Nanobody edits against a putative pterin-4-alpha-carbinolamine dehydratase

The target is a putative pterin-4-alpha-carbinolamine dehydratase, with the sequence: MSHKLTGSARETALAGLPGWTDVPGRNAMTKSFKFADFNAAFGFMTRVALAAEKANHHPEWFNVYNRVEVILSTHDSGGVTDKDIALAQFMESVSGG

The starting nanobody, numbered sequentially along its chain, is: QVQLVESGGGLVQAGGSLRLSCAASGFTVSEATMGWYRQAPGKEREFVAAILGIIGSIYYADSVKGRFTISRDNAKNTVYLQMNSLKPEDTAVYYCAVKLYDDPGGKYAKEYWGQGTQVTVSS

Modelled complex:
């Protein structure tokens, strides 16, 4: 039911998400997170995983030690939707703590 | 100081190959999102290929899929674009670019560009 964000709606949504950028060549958004150590990175991923499962909307992501690289897109819609924006906003809310 | 220096351009016949290099300094290519873009005379700059961060996911423009390959050599801090089966339509100035999080807290991605290298494909 989510439809893709395009044009000014997409620009506005990304402007509210510092550090998130379009993936070149794909309708997706991405951010690299860096934490103090593995415990902080894994704690971030654990909190995000619970939120993702509750929303039934999950990130494409990769972790090496203190780094978490995230790609968000809504596969059924072929691109970035409000579901991706909401999950990115949640990631921002827990990435500092 | 971030620097990107492209090289490897030149004149080549249609069907030929060229390998472009983007030597980077001031950051580590294995941790950055890097891409190749091109601009033909009178046209807007267009995306060609990208390799993302530590994951290293690779994306191509539809017009170059199957013909171009992006790669990186972390030891040389260099990104490459192997261009095969070149067509006159590939004629352009090719630019290397990087997005970096160089502010405290990683809130803003900033783009840095090289000066470009000319590729001319004759028929």
């Amino acid at each position: 039911m989510s439809h893709k964000l395009t044009g000014s709606a997409r620009e506005t949504a990304l402007a509210g998400l510092p550090g998130w950028t379009d993936v070149p060549g794909r309708n997706a958004m991405t951010k690299s997170f860096k934490f103090a150590d593995f415990n902080a990175a894994f704690g971030f991923m654990t909190r995000v995983a619970l939120a993702a499962e509750k929303a039934n909307h999950h990130p494409e992501w990769f972790n090496v030690y203190n780094r978490v690289e995230v790609i968000l897109s809504t596969h059924d819609s072929g691109g970035v939707t409000d579901k991706d924006i909401a999950l990115a906003q949640f990631m921002e809310s827990v990435s500092g703590g | 100081q971030v620097q990107l220096v492209e090289s490897g351009g030149g004149l080549v016949q249609a069907g030929g190959s060229l390998r472009l290099s983007c030597a980077a300094s001031g950051f580590t290519v294995s941790e950055a999102t890097m891409g190749w873009y091109r601009q033909a005379p009178g046209k807007e700059r267009e995306f060609v290929a990208a390799i993302l961060g530590i994951i290293g996911s690779i994306y191509y423009a539809d017009s170059v899929k199957g013909r171009f390959t992006i790669s990186r050599d972390n030891a040389k801090n260099t990104v490459y674009l192997q261009m095969n089966s070149l067509k006159p339509e590939d004629t352009a100035v090719y630019y290397c670019a990087v997005k970096l999080y160089d502010d405290p807290g990683g809130k803003y991605a900033k783009e840095y560009w090289g000066q470009g290298t000319q590729v001319t494909v004759s028929s």

Every structure and outcome here comes from computational prediction, and none has been measured in an experiment.

Step 1 makes I55R in CDR2 and Y101W in CDR3, and the pair outperforms the starting design by a wide margin in silico. The starting nanobody cannot be placed reliably on the target. Now its Arg55 lies against target Phe62 and hydrogen bonds through its backbone to target Glu69, while its Trp101 covers the target loop at Pro18 and Gly19. Both large side chains offer surface for anchoring a loop, though their contributions cannot be separated. This design becomes the parent sequence.

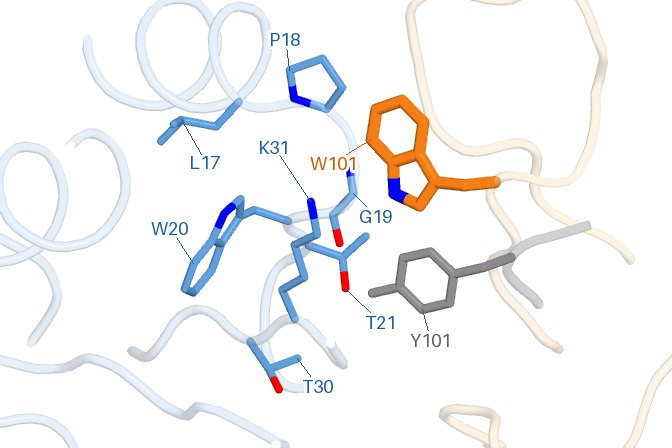
Y101W beside target Pro18, Gly19, Thr21 and Lys31, with the old side chain in gray, the new one in orange and target residues in blue. The close-ups each come from a single predicted structure, whose polar contacts are dashed; the text goes by what most predictions agree on, which may be fewer bonds.

Step 2 makes I54V in CDR2, and the predicted effect is negative. The binder's Ile54 rests against Arg67 and Glu69 on the target's strands. Valine keeps the backbone hydrogen bond to Glu69 but loses the side-chain packing, which suggests that isoleucine's extra carbon is needed to reach the nonpolar stems of these charged residues. The parent sequence is unchanged.

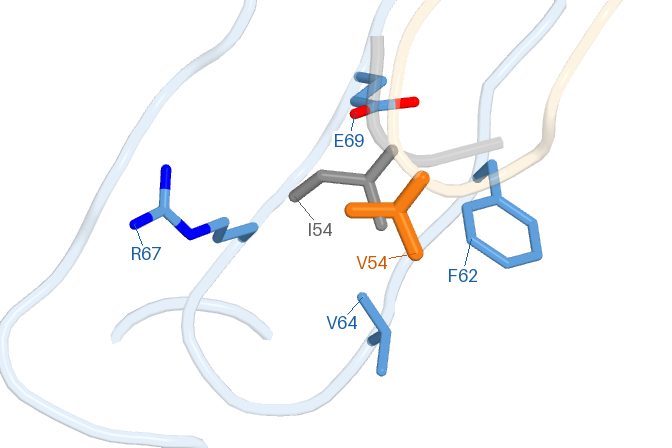
I54V with target Phe62, Val64, Arg67 and Glu69.

Step 3 combines R55N and Y59W in CDR2 and underperforms badly in silico. In the parent sequence, Arg55 meets target Phe62, and Tyr59 sits against target Val23 and Arg26. After the edits, the binder's placement is too uncertain to assign contacts. Asparagine has less reach than arginine, and tryptophan needs more room than tyrosine, so either could be responsible. Neither is kept.

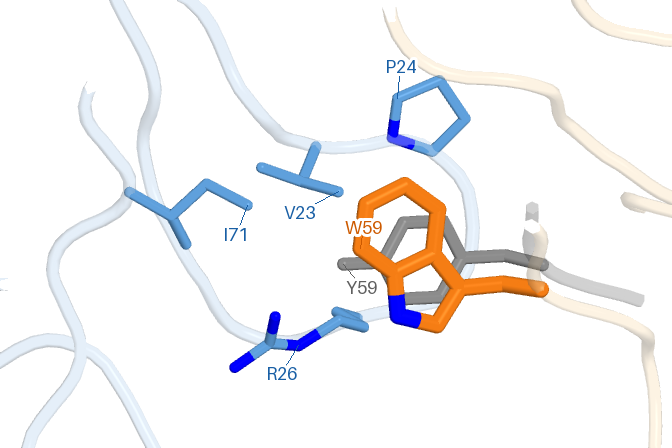
Y59W with target Val23, Pro24, Arg26 and Ile71.

Step 4 makes T33I in CDR1, with a positive predicted effect. Both threonine and isoleucine touch target Pro24, but the fully nonpolar side chain is plausibly a better partner for the proline ring. CDR3 also resettles: Lys99 gains a hydrogen bond to target Thr21, Trp101 trades target Pro18 for Lys31 and Ser32, and Tyr108 leaves target Ala15. Part of the benefit may therefore be indirect. Ile33 enters the parent sequence.

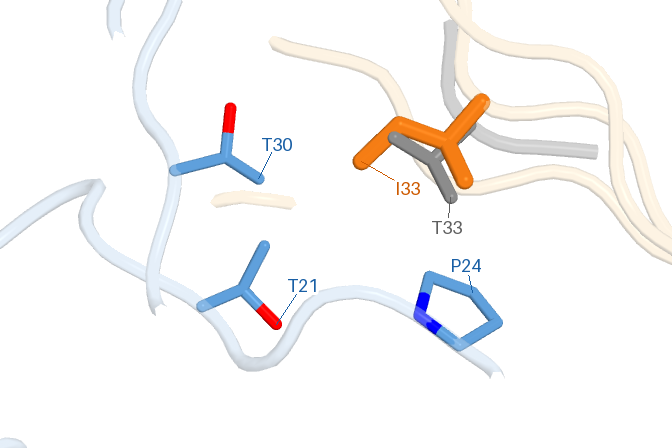
T33I with target Thr21, Pro24 and Thr30.

Step 5 pairs G53K in CDR2 with Y108L in CDR3, and it underperforms the parent sequence in silico. Gly53 only grazes target Glu69, and the lysine reaches target Ser32 without forming a salt bridge to that glutamate. Leu108 loses tyrosine's faint touch on target Gly19. Meanwhile Trp101 shifts toward target Thr21, giving up its hydrogen bond to the Gly19 backbone and its contact with Lys31 and Ser32. That displacement may be the main cost, and both edits are dropped.

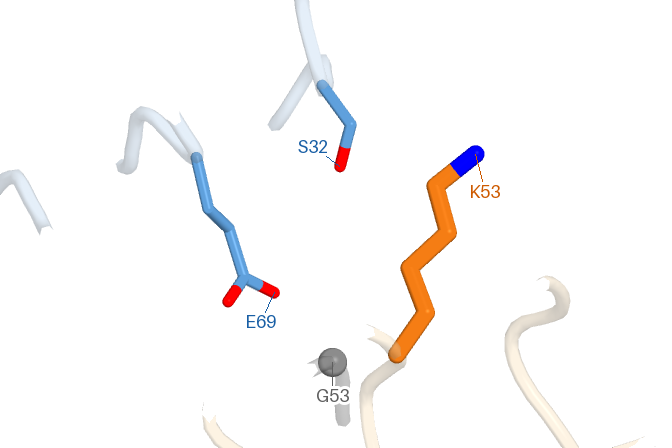
G53K with target Ser32 and Glu69.

Step 6 makes S30R in CDR1 together with A50W and R55M in CDR2. The predicted effect is strongly negative. Binder position 30 stays off the target, and Trp50 meets target Pro24 as alanine did. Met55 keeps the backbone hydrogen bond and spreads across target Trp61, Phe62, Glu69 and Ile71. However, the binder's Ile33 loses Pro24 and its Leu52 moves from target Val23 to Ile71. The bulky Trp50 may be crowding its neighbors off the target loop. The parent sequence stands.

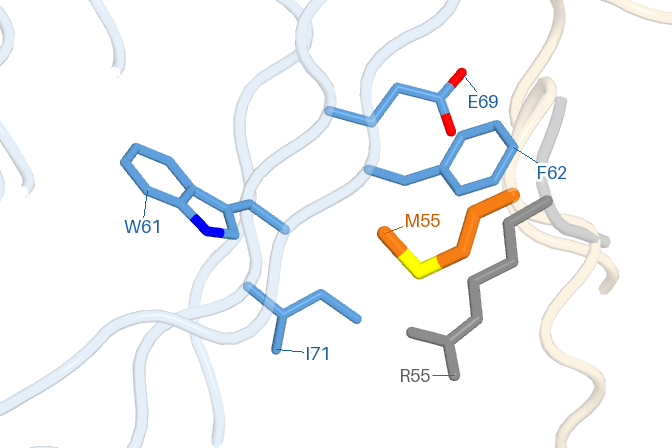
R55M with target Trp61, Phe62, Glu69 and Ile71.

Step 7 edits each CDR, with I33Y, S57P and K107R, and outperforms the parent sequence in silico. Tyr33 leaves target Pro24 for the strand at Thr30 and Ser32, hydrogen bonding to Thr30. Pro57 brushes target Ile71, where serine had no lasting contact, and may stiffen CDR2. Arg107 retains lysine's backbone-to-backbone hydrogen bond with target Gly19. Elsewhere, the binder's Gly106 backbone bonds to target Lys31 and Tyr108 settles on target Pro18, while Leu52 loosens from target Val23. All three edits carry forward and share the credit.

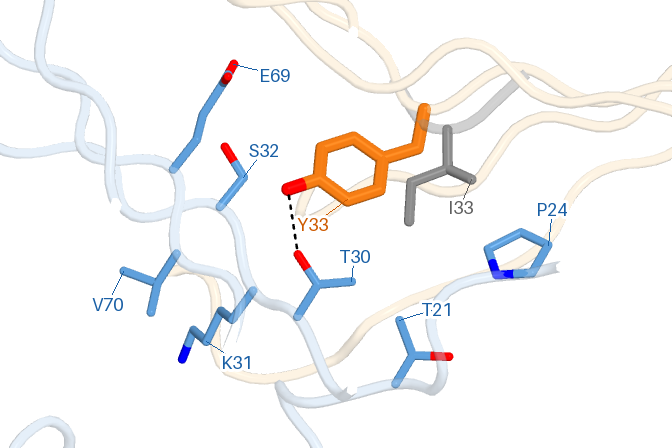
I33Y with target Pro24, Thr30, Ser32 and Glu69.

Step 8 makes Y33F and R107K, and the predicted effect is negative. Phe33 still lies against target Thr30 and Ser32 but has no hydroxyl to bond to Thr30. Lys107 only skims target Pro18, Gly19 and Lys31, and the backbone bond to Gly19 is gone. Lysine made that bond in an earlier parent sequence, so its loss seems to depend on context. Either missing bond could matter, and Tyr33 and Arg107 stay.

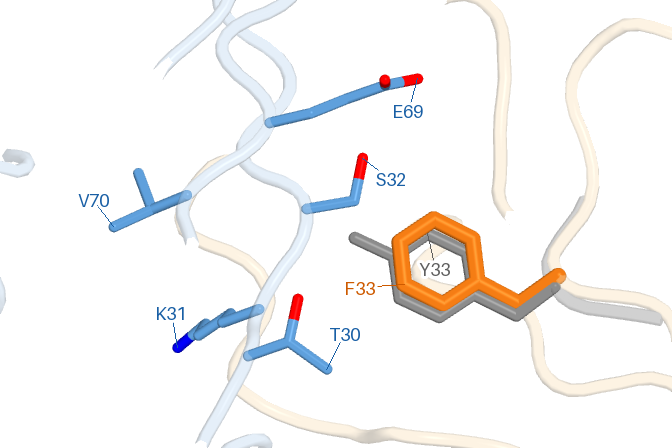
Y33F with target Thr30, Lys31, Ser32 and Glu69.

Step 9 makes W101Q in CDR3, which underperforms by a large margin in silico. Trp101 hydrogen bonds to the backbone of target Gly19 and lies across Gly19, Lys31 and Ser32, linking the target's loop to its strand. Glutamine offers a hydrogen bond to the Ser32 backbone without that packing, and the binder's Tyr108 also loses target Pro18. The site appears to need the broad indole ring, for which a polar bond is no substitute. The parent sequence keeps Trp101.

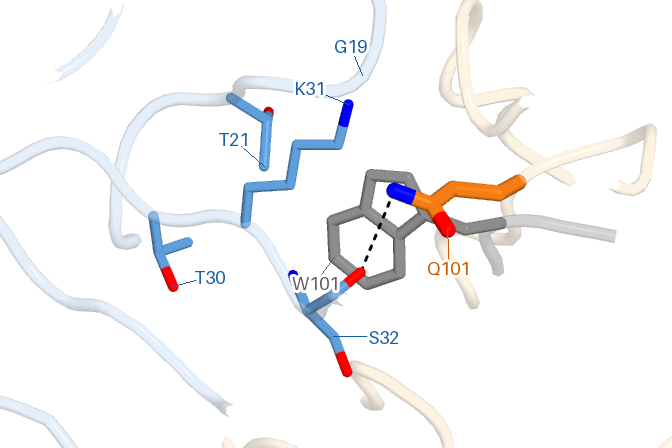
W101Q with target Gly19, Thr21, Lys31 and Ser32.

Step 10 combines L52H and R55I in CDR2 with G106S in CDR3, for a sharply negative predicted effect. Before the edits, Leu52 lightly touches target Val23, Pro24 and Glu69, Arg55 engages target Phe62 and Glu69, and the Gly106 backbone bonds to target Lys31. Afterward, no dependable binding position emerges. Ile55 was also present in the poorly placed starting design, which makes it a suspect without proving it the cause. All three edits are discarded.

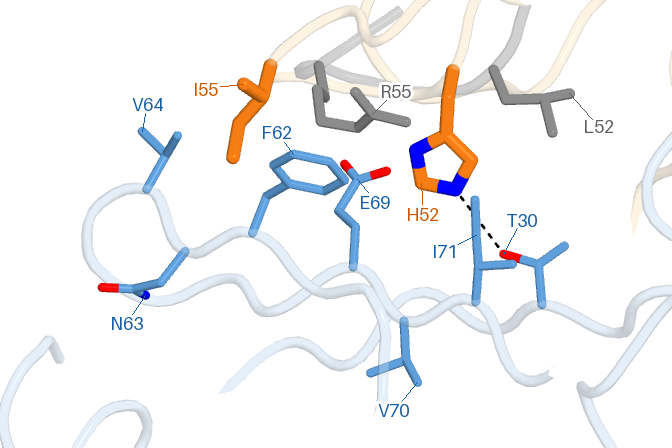
L52H and R55I with target Thr30, Phe62, Glu69 and Ile71.

Step 11 makes G106V and Y108N in CDR3, and the result underperforms in silico. Val106 loses the backbone hydrogen bond to target Lys31, perhaps because a branched residue cannot adopt glycine's conformation. The smaller, polar Asn108 only grazes target Pro18 and Gly19, whereas tyrosine lay against the proline ring. Both edits loosen this part of the loop, and the parent sequence stays as it is.

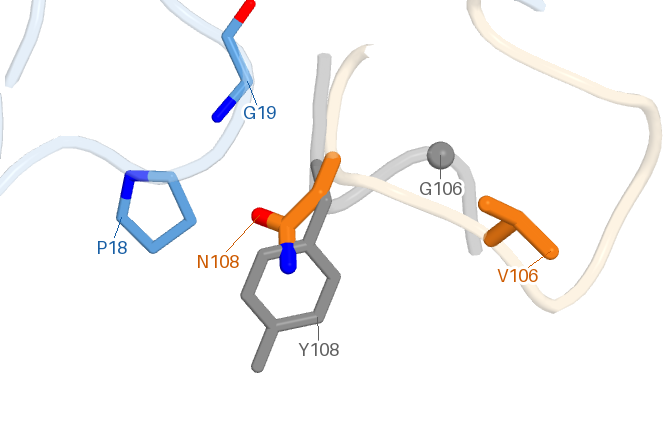
Y108N and G106V with target Pro18 and Gly19.

In step 12, Y59W in CDR2 and Y108L in CDR3 together have a large negative predicted effect. Trp59 touches target Val23 and Arg26, and Leu108 touches target Pro18, just as the tyrosines did. Elsewhere, the binder's Gly106 loses its bond to target Lys31 and its Ile54 gains contact with target Val64. These modest changes do not readily explain so large a drop. Both tyrosines remain.

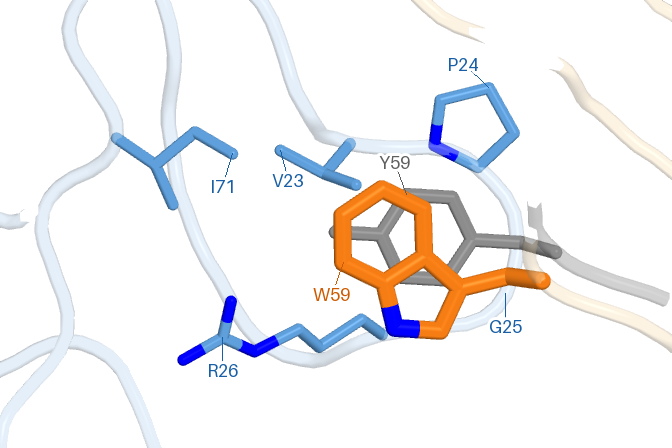
Y59W with target Val23, Pro24, Gly25 and Arg26.

Step 13 makes P57E and Y59R in CDR2 and Y108F in CDR3, and it heavily underperforms the parent sequence in silico. Glu57 brushes target Ile71 as proline did, and Phe108 maintains the contact with target Pro18. The clearest change is at Arg59, which loses target Val23 and puts a positive charge beside target Arg26. Repulsion is a plausible contributor, although this edit is not tested alone. None of the three carries forward.

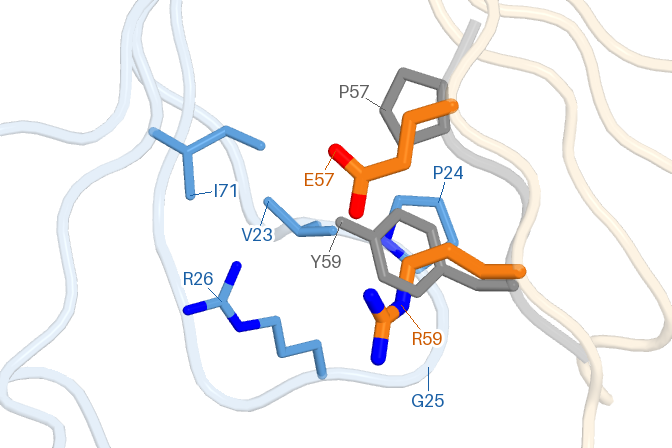
Y59R and P57E with target Val23, Arg26 and Ile71.

Step 14 makes G53S in CDR2, and the predicted effect is strongly negative. Where glycine scarcely touched target Glu69, serine presses against it and forms a hydrogen bond. But the binder's Arg55 loses its own backbone bond to Glu69, and Tyr33 loses target Ser32. Taken with Lys53 in step 5, this suggests that a side chain here disturbs the surrounding fit even when it makes contacts of its own. Gly53 is retained.

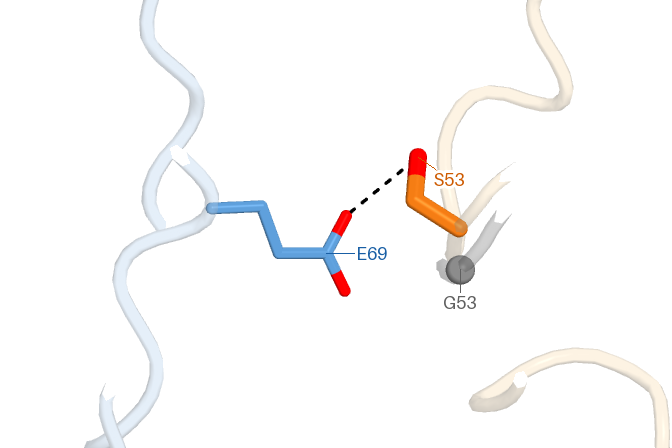
G53S with target Glu69.

Step 15 pairs Y33I in CDR1 with A109I in CDR3 and outperforms the parent sequence in silico. Ile33 gives up target Thr30 and Ser32 and returns to Pro24. Ile109 extends alanine's contact with target Thr21 to Gly19 and Trp20. The binder's Leu52 regains target Val23 and Tyr59 adds target Gly25, while Tyr108 releases target Pro18. Broader coverage of the target loop seems to outweigh the lost hydrogen bond to Thr30, though the edits are not tested separately. Both join the parent sequence.

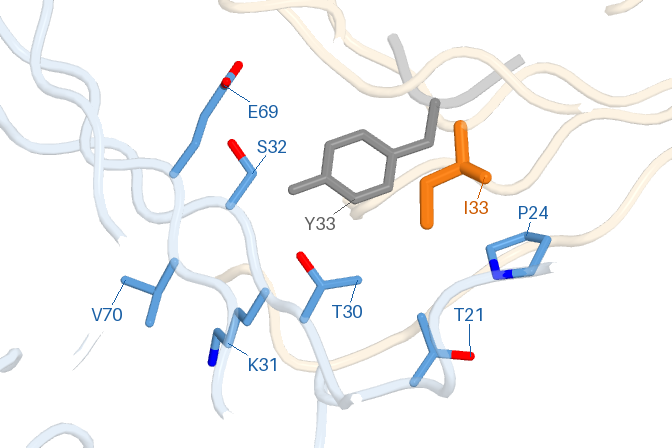
Y33I with target Thr21, Pro24, Thr30 and Ser32.

Step 16 makes L52N and P57V in CDR2 and P104D in CDR3, and it underperforms severely in silico. Leu52 rests on target Val23, whereas the polar Asn52 only skims Val23 and Pro24. Val57 and Asp104 lose the prolines' light contacts with target Ile71 and Lys34, respectively. Weaker hydrophobic packing and more flexible loops could both contribute. The parent sequence is unchanged.

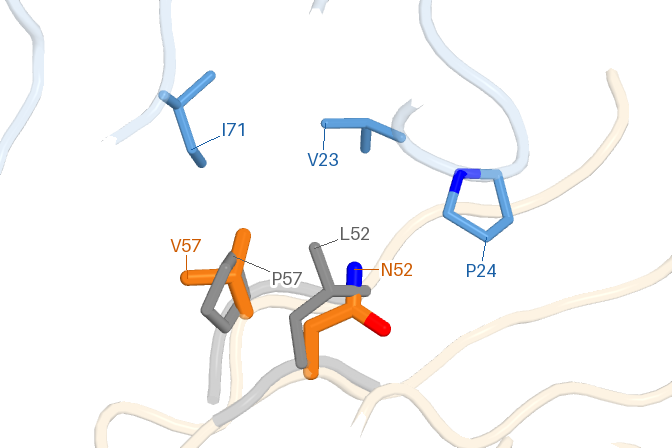
L52N and P57V with target Val23, Pro24 and Ile71.

Step 17 makes K99E, L100D and R107K, all in CDR3, and the predicted effect is negative and large. Glu99 loses lysine's hydrogen bond to target Thr21, and position 100 remains off the target. Lys107 gives up arginine's contact with target Pro18 and its backbone bond to Gly19. The binder's Trp101 also loses Gly19, and Gly106 loses target Lys31. The adjacent new negative charges may reshape the loop, but no one edit can be blamed, and none is kept.

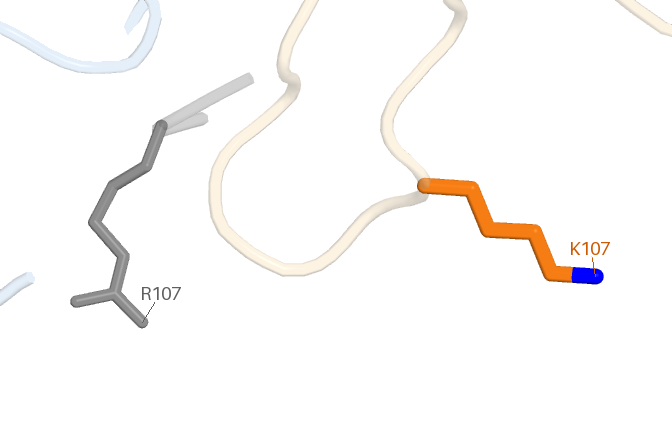
R107K with the old binder laid onto the new pose, where no target residue is close enough to be drawn.

The best design overall comes from step 15 and carries T33I, I55R, S57P, Y101W, K107R and A109I. It far outperforms the starting nanobody in silico and has a confidently predicted interface.

Its sequence is: QVQLVESGGGLVQAGGSLRLSCAASGFTVSEAIMGWYRQAPGKEREFVAAILGIRGPIYYADSVKGRFTISRDNAKNTVYLQMNSLKPEDTAVYYCAVKLWDDPGGRYIKEYWGQGTQVTVSS

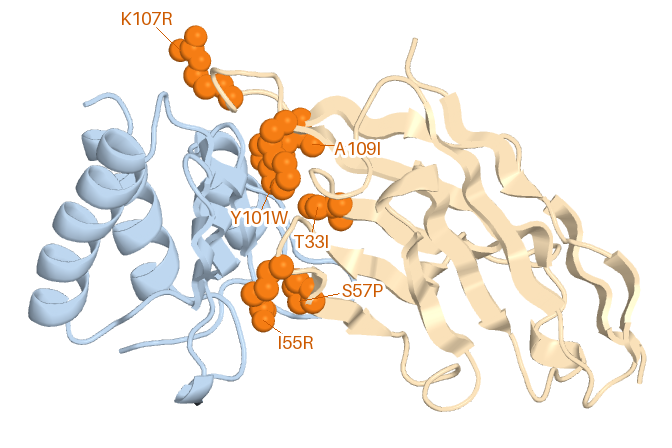
The whole final complex, with the target in pale blue, the binder in pale orange and the side chains that differ from the start as orange spheres.

The predictions favor a binder that covers the target loop from Pro18 to Arg26 while holding the neighboring strands. In CDR3, the firmest preference is tryptophan at 101, spanning target Gly19, Lys31 and Ser32. Around it, the favored design has Lys99 bonding to target Thr21, Gly106 and Arg107 making backbone bonds to target Lys31 and Gly19, and the hydrophobic Ile109 lying along target Gly19 to Thr21.

Around target Val23 and Pro24, the favored surface is largely nonpolar, made of the binder's Ile33, framework Phe47, Ala50 and Leu52. Tyrosine is also workable at 33, where it reaches target Thr30 instead. The binder's Tyr59 adds ring contact and a hydrogen bond to target Arg26. On the strands, the predictions favor a glycine at 53 followed by Ile54 and the long Arg55, which meet target Phe62 and bond through their backbones to Glu69. The binder's Glu31 forms a salt bridge with target Arg67, though its importance is untested.

Single edits argue against shortening Ile54, adding a side chain at Gly53 or trading Trp101 for a smaller polar residue. Combined edits suggest, less directly, avoiding bulk at 50, polarity at 52, acidic residues at 99 and 100, a positive charge beside target Arg26, and replacement of Arg55, Tyr59, Gly106 or Tyr108. Throughout, the predictions tend to favor added contact only when it leaves the hydrogen bonds to target Gly19 and Glu69 intact.